# Mutations at a nanobody interface with ribosomal protein bL21

A phenylalanine on a strand of the target, bacterial large ribosomal subunit protein bL21, offered its ring to the CDR2 loop of a 123-residue nanobody. All structures and binding effects described here were inferred by computation, not observed.

Target: MFAVLKTGGKQYKVAKNDTFAVEKLAAEPGETVQFNDILMLGGDAVTVGVPFVADAAVQAEVVDQFKGPKTISYKKRRRKHSSQRKKGHRQQLTMVRVTEILASGAGKSGVKAAIGAGSAPAAAE

Starting binder: QVQLQESGGGLVQPGGSLRLSCAASGDDIDDYNMGWYRQAPGHQRELVAVKIGDDYEYYTESVKGRFTISRDNARKMVYLQMNSLKPEDTAVYYCNARDEDDYQFDYEGDSYWGQGTQVTVSS

Numbering is sequential along each chain, not by an antibody scheme. That phenylalanine, target Phe66, lay against binder Ile52 and Tyr56, while binder Asp55 formed a salt bridge with target Arg90. Every mutation below was in the binder, and each variant was built on the current lead, the best design up to that point.

## Asp31Glu + Tyr56His

Asp31 in CDR1 had no stable contact, whereas Tyr56 hydrogen-bonded to target Asp64 and packed against it and Phe66. The predicted binding verdict was strongly unfavorable. His56 kept the hydrogen bond but lost the packing on Asp64, the binder shifted, and its Ile52 left target Pro69. Since Glu31 stayed unengaged, the smaller ring was the likelier cause.

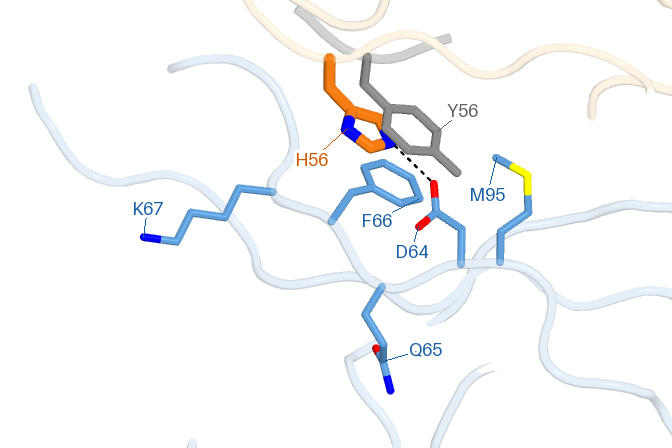
Tyr56His is shown near target Asp64 and Phe66, with the old side chain gray, the new one orange and target residues blue. The close-ups each come from a single predicted structure, whose polar contacts are dashed; some don't hold up in repeat predictions, and the text doesn't count them.

## Asp99Leu + Asp101Asn

In CDR3, Asp99 made no lasting contact and Asp101 grazed target Lys10 and Lys76. The pair was expected to leave binding about unchanged. Neither new residue engaged the target, suggesting that these charges contributed little.

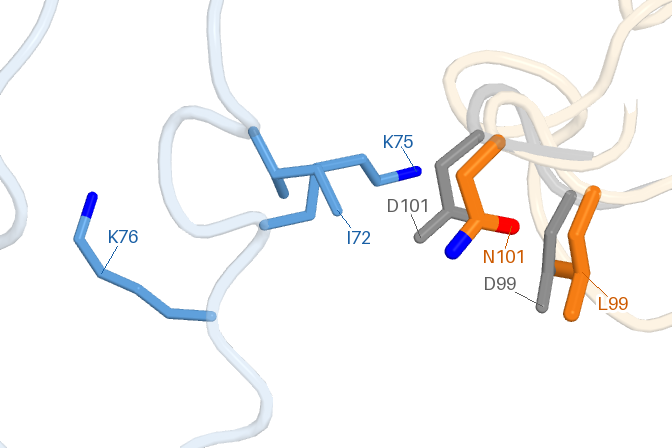
Asp99Leu and Asp101Asn are shown with target Ile72, Lys75 and Lys76.

## Tyr56Trp + Tyr103His

Tyr56 contacted target Asp64 and Phe66. Tyr103 shared a backbone hydrogen bond with target Ala21 and rested against Ala21 and Leu93. With these mutations, modelled affinity fell sharply. The binder could not be placed reliably, so the effects of the two ring changes could not be traced.

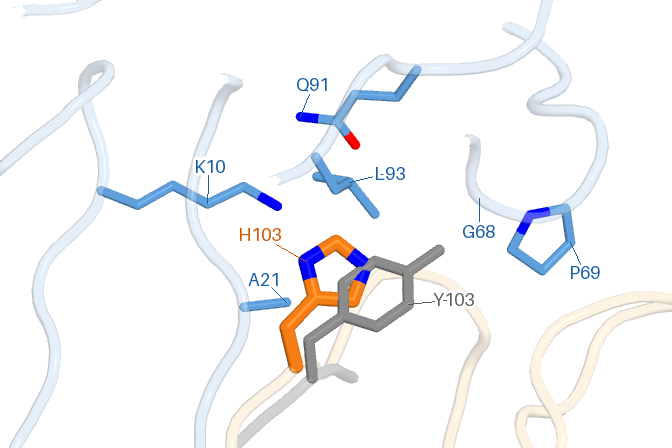
Tyr103His is shown with target Ala21, Pro69 and Leu93.

## Tyr56Ser + Phe105Tyr

Tyr56 lay on target Asp64 and Phe66, and Phe105 on target Met95. Relative to the current lead, predicted binding deteriorated greatly. No dependable pose emerged. Removing one ring and adding a hydroxyl beside a nonpolar methionine could each have been costly.

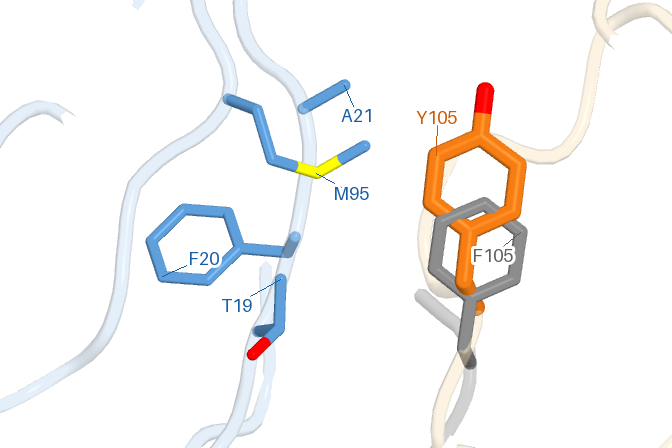
Phe105Tyr is shown with target Thr19, Phe20 and Met95.

## Gly53Tyr + Gln104Ser

Gly53 brushed target Pro69, while Gln104 packed against target Tyr12 and hydrogen-bonded to the Lys13 backbone. The variant was computed to be a far looser binder than the current lead. Its placement was uncertain, leaving crowding by tyrosine and the short reach of serine as conjectures.

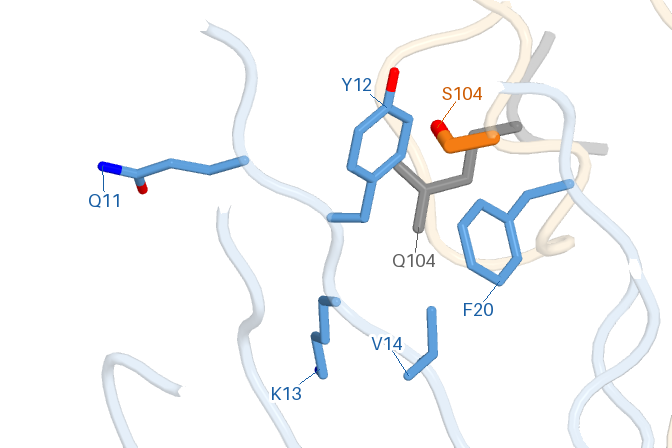
Gln104Ser is shown with target Tyr12, Lys13 and Phe20.

## Asp99Tyr + Asp101Ser

Asp99 had no regular partner, and Asp101 only skirted target Lys10 and Lys76. The modelled effect on binding was neutral. Tyr99 found no partner and Ser101 just reached Lys10. Binder Phe105 gained contact with target Phe20, without evident benefit.

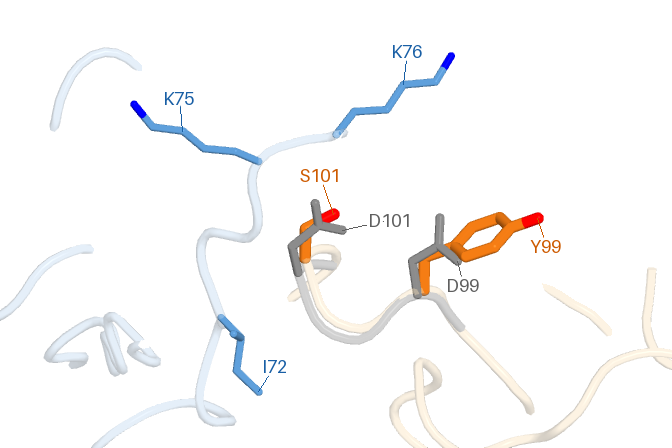
Asp99Tyr and Asp101Ser are shown with target Ile72, Lys75 and Lys76.

## Glu100Gln + Tyr107Pro

Glu100 lightly touched target Pro69, Thr71 and Ile72, and Tyr107 had no stable contact. The predicted verdict was favorable, and this variant became the current lead. Gln100 settled against Pro69 and Pro107 remained unengaged, while binder Asp106 lost its hydrogen bond to the target Thr19 backbone. A neutral amide may have suited the nonpolar Pro69 better, or the new proline may have stiffened CDR3.

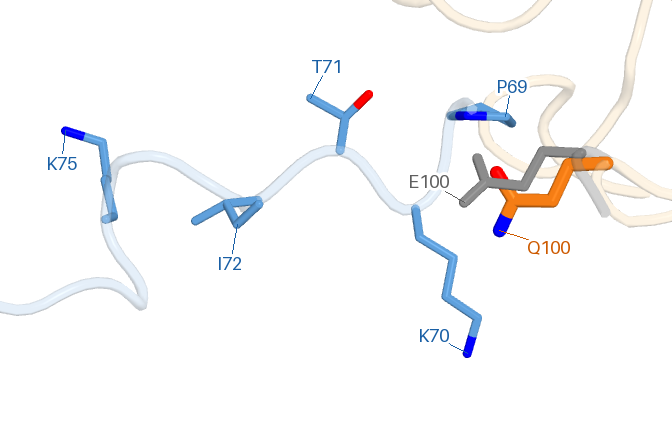
Glu100Gln is shown with target Pro69, Thr71 and Ile72.

## Gly53Pro + Tyr103Asn

Gly53 bordered target Pro69, and Tyr103 covered target Ala21 and Leu93. The pair was expected to weaken binding severely. No bound arrangement could be trusted. Proline might have distorted CDR2, and asparagine offered much less packing surface than tyrosine.

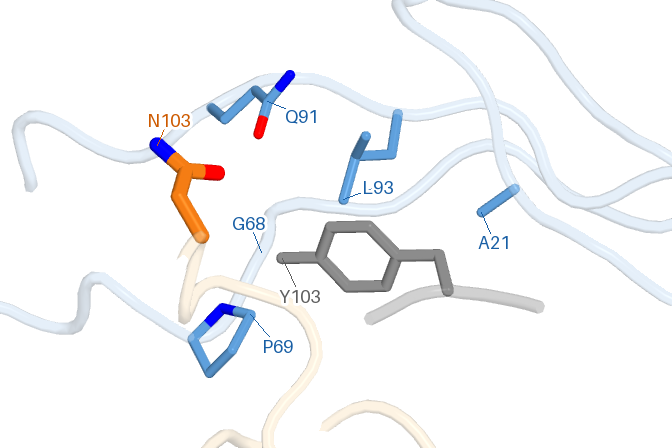
Tyr103Asn, with the variant laid onto the earlier design's pose, is shown near target Ala21 and Leu93.

## Asp31Tyr + Gln104Val

Asp31 was unengaged, and Gln104 contacted target Tyr12 and the Lys13 backbone. Computed affinity stayed about where it was. Tyr31 reached target Arg77, and Val104 traded the hydrogen bond for packing on target Phe20 as well as Tyr12. Binder Gln100 lost its packing on target Pro69, so gains and losses may have cancelled.

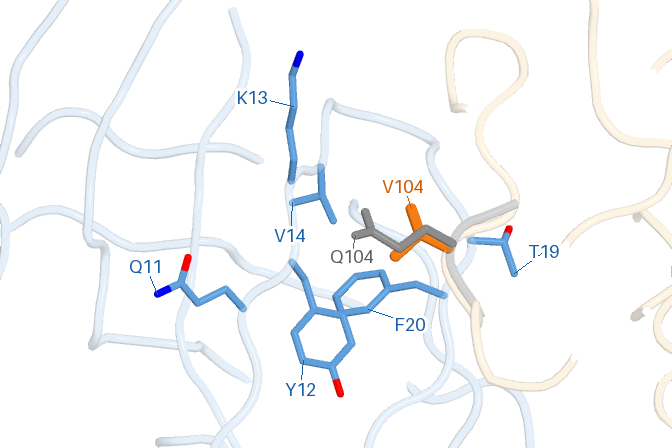
Gln104Val is shown with target Tyr12, Lys13 and Phe20.

## Tyr56Trp + Gln100Val

Tyr56 engaged target Asp64 and Phe66, and Gln100 leaned on target Pro69. Relative to the current lead, modelled binding deteriorated markedly. Trp56 held no steady contact, and Val100 only grazed Pro69. Both Trp56 variants fared badly, suggesting that the bulkier indole fitted poorly in place of tyrosine.

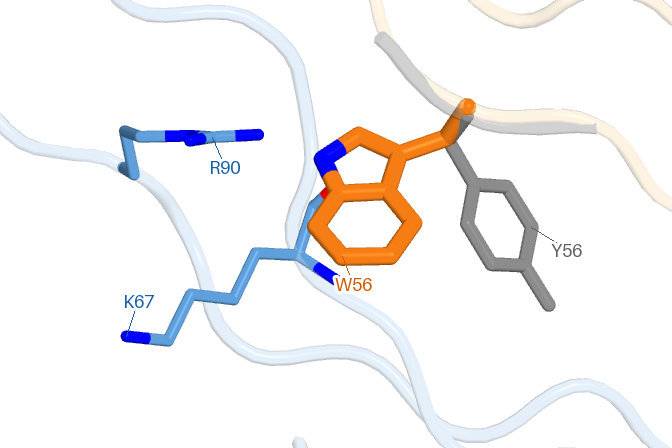
Tyr56Trp, with the old binder laid onto the new pose, is shown near target Lys67 and Arg90.

## Tyr56Asn + Gln100Ile

The same contacts were involved: Tyr56 with target Asp64 and Phe66, and Gln100 with target Pro69. The variant was predicted to bind more loosely than the current lead. Asn56 still touched Phe66 but hydrogen-bonded to the target Lys67 backbone instead of Asp64. Ile100 preserved the Pro69 contact, which pointed to the missing tyrosine as the likelier cause.

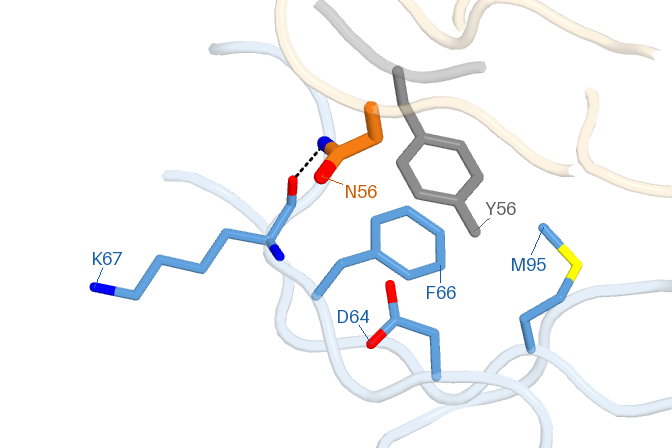
Tyr56Asn is shown with target Asp64, Phe66 and Lys67.

## Gln100Tyr + Gln104Asn

Gln100 rested on target Pro69, and Gln104 spanned target Tyr12 and Lys13. The computed effect on binding was unfavorable. Both replacements made only glancing contacts and the pose shifted, although binder Tyr58 regained a hydrogen bond to target Thr19. Looser CDR3 packing probably outweighed that bond.

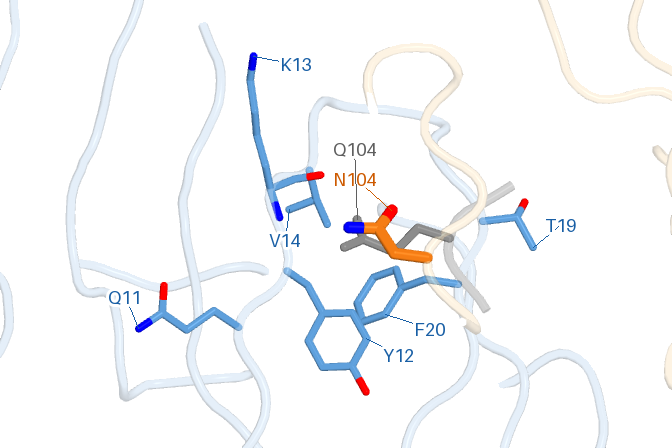
Gln104Asn is shown with target Tyr12, Lys13 and Phe20.

## Tyr58Ser + Asp106Gly

Tyr58 in CDR2 packed against target Thr19, Val63 and Met95, while Asp106 in CDR3 pressed against the like-charged target Asp18. The predicted binding verdict was favorable, and both mutations entered the current lead. Ser58 and Gly106 scarcely touched the target, and binder Gln100 lost its packing on target Pro69. A gain despite reduced contact suggested relief of the repulsion between aspartates, though neither mutation was tested alone.

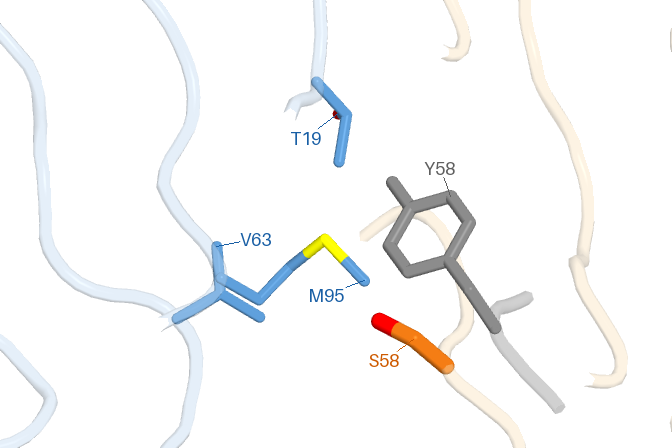
Tyr58Ser is shown with target Thr19, Val63 and Met95.

## Val50Leu + Gly53Arg

In CDR2, Val50 just reached target Met95, and Gly53 just reached target Pro69. The pair was expected to weaken binding. Leu50 packed against Met95, and Arg53 lay on Pro69 and hydrogen-bonded to the target Lys70 backbone. These added contacts did not explain the loss. Every variant replacing Gly53 fared worse, so the loop may have needed glycine's flexibility.

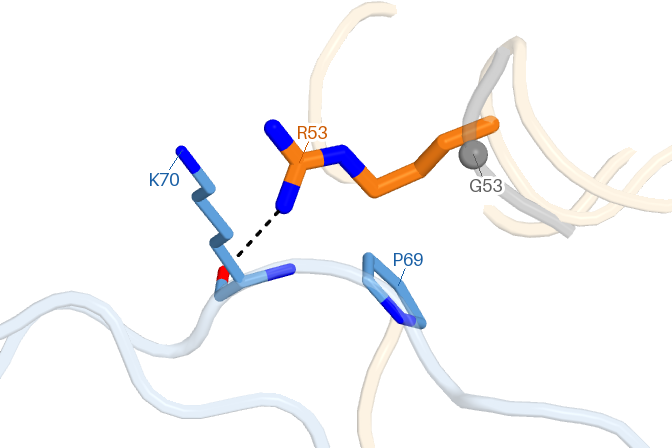
Gly53Arg is shown with target Pro69 and Lys70.

## Ser58Tyr + Gln104Asn

Ser58 skimmed target Val63 and Met95, and Gln104 contacted target Tyr12 and Lys13. With these mutations, modelled affinity remained about the same. Tyr58 recovered its packing, while Asn104 kept the Lys13 backbone bond and lay on target Phe20 instead of Tyr12. The ring at binder position 58 appeared dispensable, unless Asn104 masked a benefit.

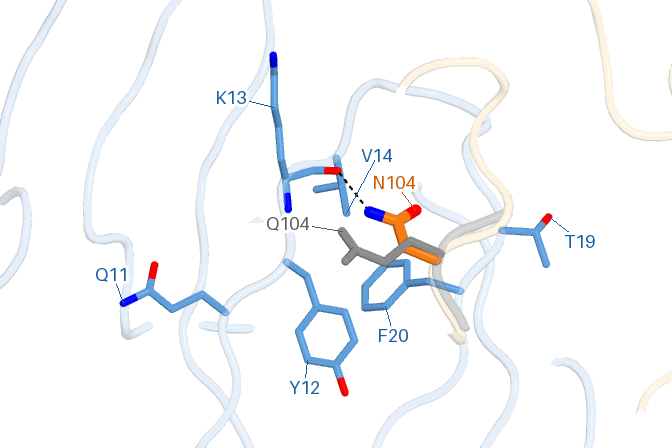
Gln104Asn is shown beside target Tyr12, Lys13 and Phe20.

## Ser58Thr + Tyr103Asp

Ser58 lay at the fringe of target Val63 and Met95, and Tyr103 sat on target Ala21 and Leu93. Relative to the current lead, predicted binding deteriorated steeply. Thr58 remained peripheral. Asp103 kept the Ala21 contacts, touched target Tyr12 and formed a salt bridge with target Lys10, but lost Leu93. The ion pair apparently could not replace aromatic packing, consistent with the other Tyr103 variants.

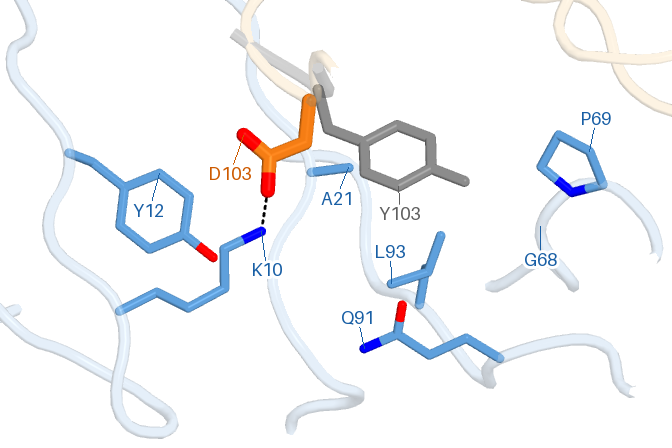
Tyr103Asp is shown with target Lys10, Tyr12, Ala21 and Leu93.

## Asp101Asn + Gln104Val

Asp101 had no stable contact, while Gln104 lay on target Tyr12 and bonded to the Lys13 backbone. The variant was computed to be a tighter binder than the current lead and replaced it. Asn101 stayed unengaged, and Val104 packed against target Tyr12 and Phe20, rings that plausibly suited a nonpolar side chain. Each mutation had earlier appeared in a neutral pair, so the gain may have depended on context.

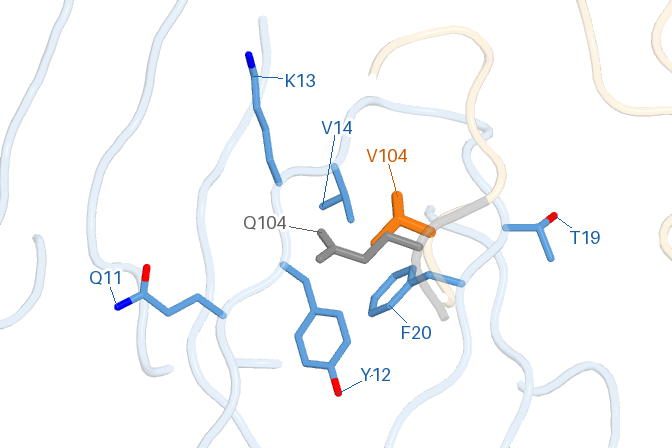
Gln104Val is shown beside target Tyr12 and Phe20.

## The final design and the target's preferences

The best design carried Tyr58Ser + Glu100Gln + Asp101Asn + Gln104Val + Asp106Gly + Tyr107Pro. It was predicted to bind far better than the starting nanobody, and its interface was modelled with confidence.

Final binder: QVQLQESGGGLVQPGGSLRLSCAASGDDIDDYNMGWYRQAPGHQRELVAVKIGDDYESYTESVKGRFTISRDNARKMVYLQMNSLKPEDTAVYYCNARDQNDYVFGPEGDSYWGQGTQVTVSS

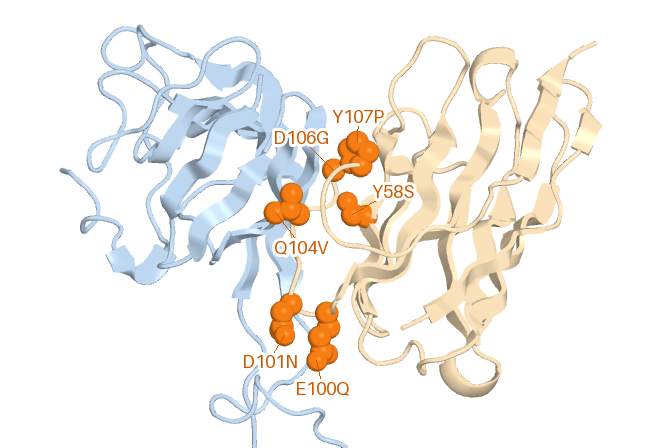
The final complex is shown with the target pale blue, the binder pale orange and the mutated side chains as orange spheres.

The predictions favored tyrosine at binder positions 56 and 103. The first combined a hydrogen bond to target Asp64 with packing on Phe66, and the second covered target Ala21 and Leu93. Every variant replacing either fared worse, although each carried a second mutation.

Binder Tyr103 and Phe105 made backbone hydrogen bonds with target Ala21 and Thr19, respectively. Nonpolar binder side chains surrounded this pairing: Leu47 on target Thr19, Ile52 on target Phe66 and Pro69, Val104 on target Tyr12 and Phe20, and Phe105 on target Met95. Binder Asp55, which was never varied, supplied the negative charge opposite target Arg90.

The predictions also favored an uncharged residue facing target Asp18, and Gln100 together with Pro107 in CDR3. Binder positions 58, 99 and 101 tolerated change. The computed outcomes argued against replacing Gly53 or either key tyrosine, even where the replacement formed a new hydrogen bond or salt bridge.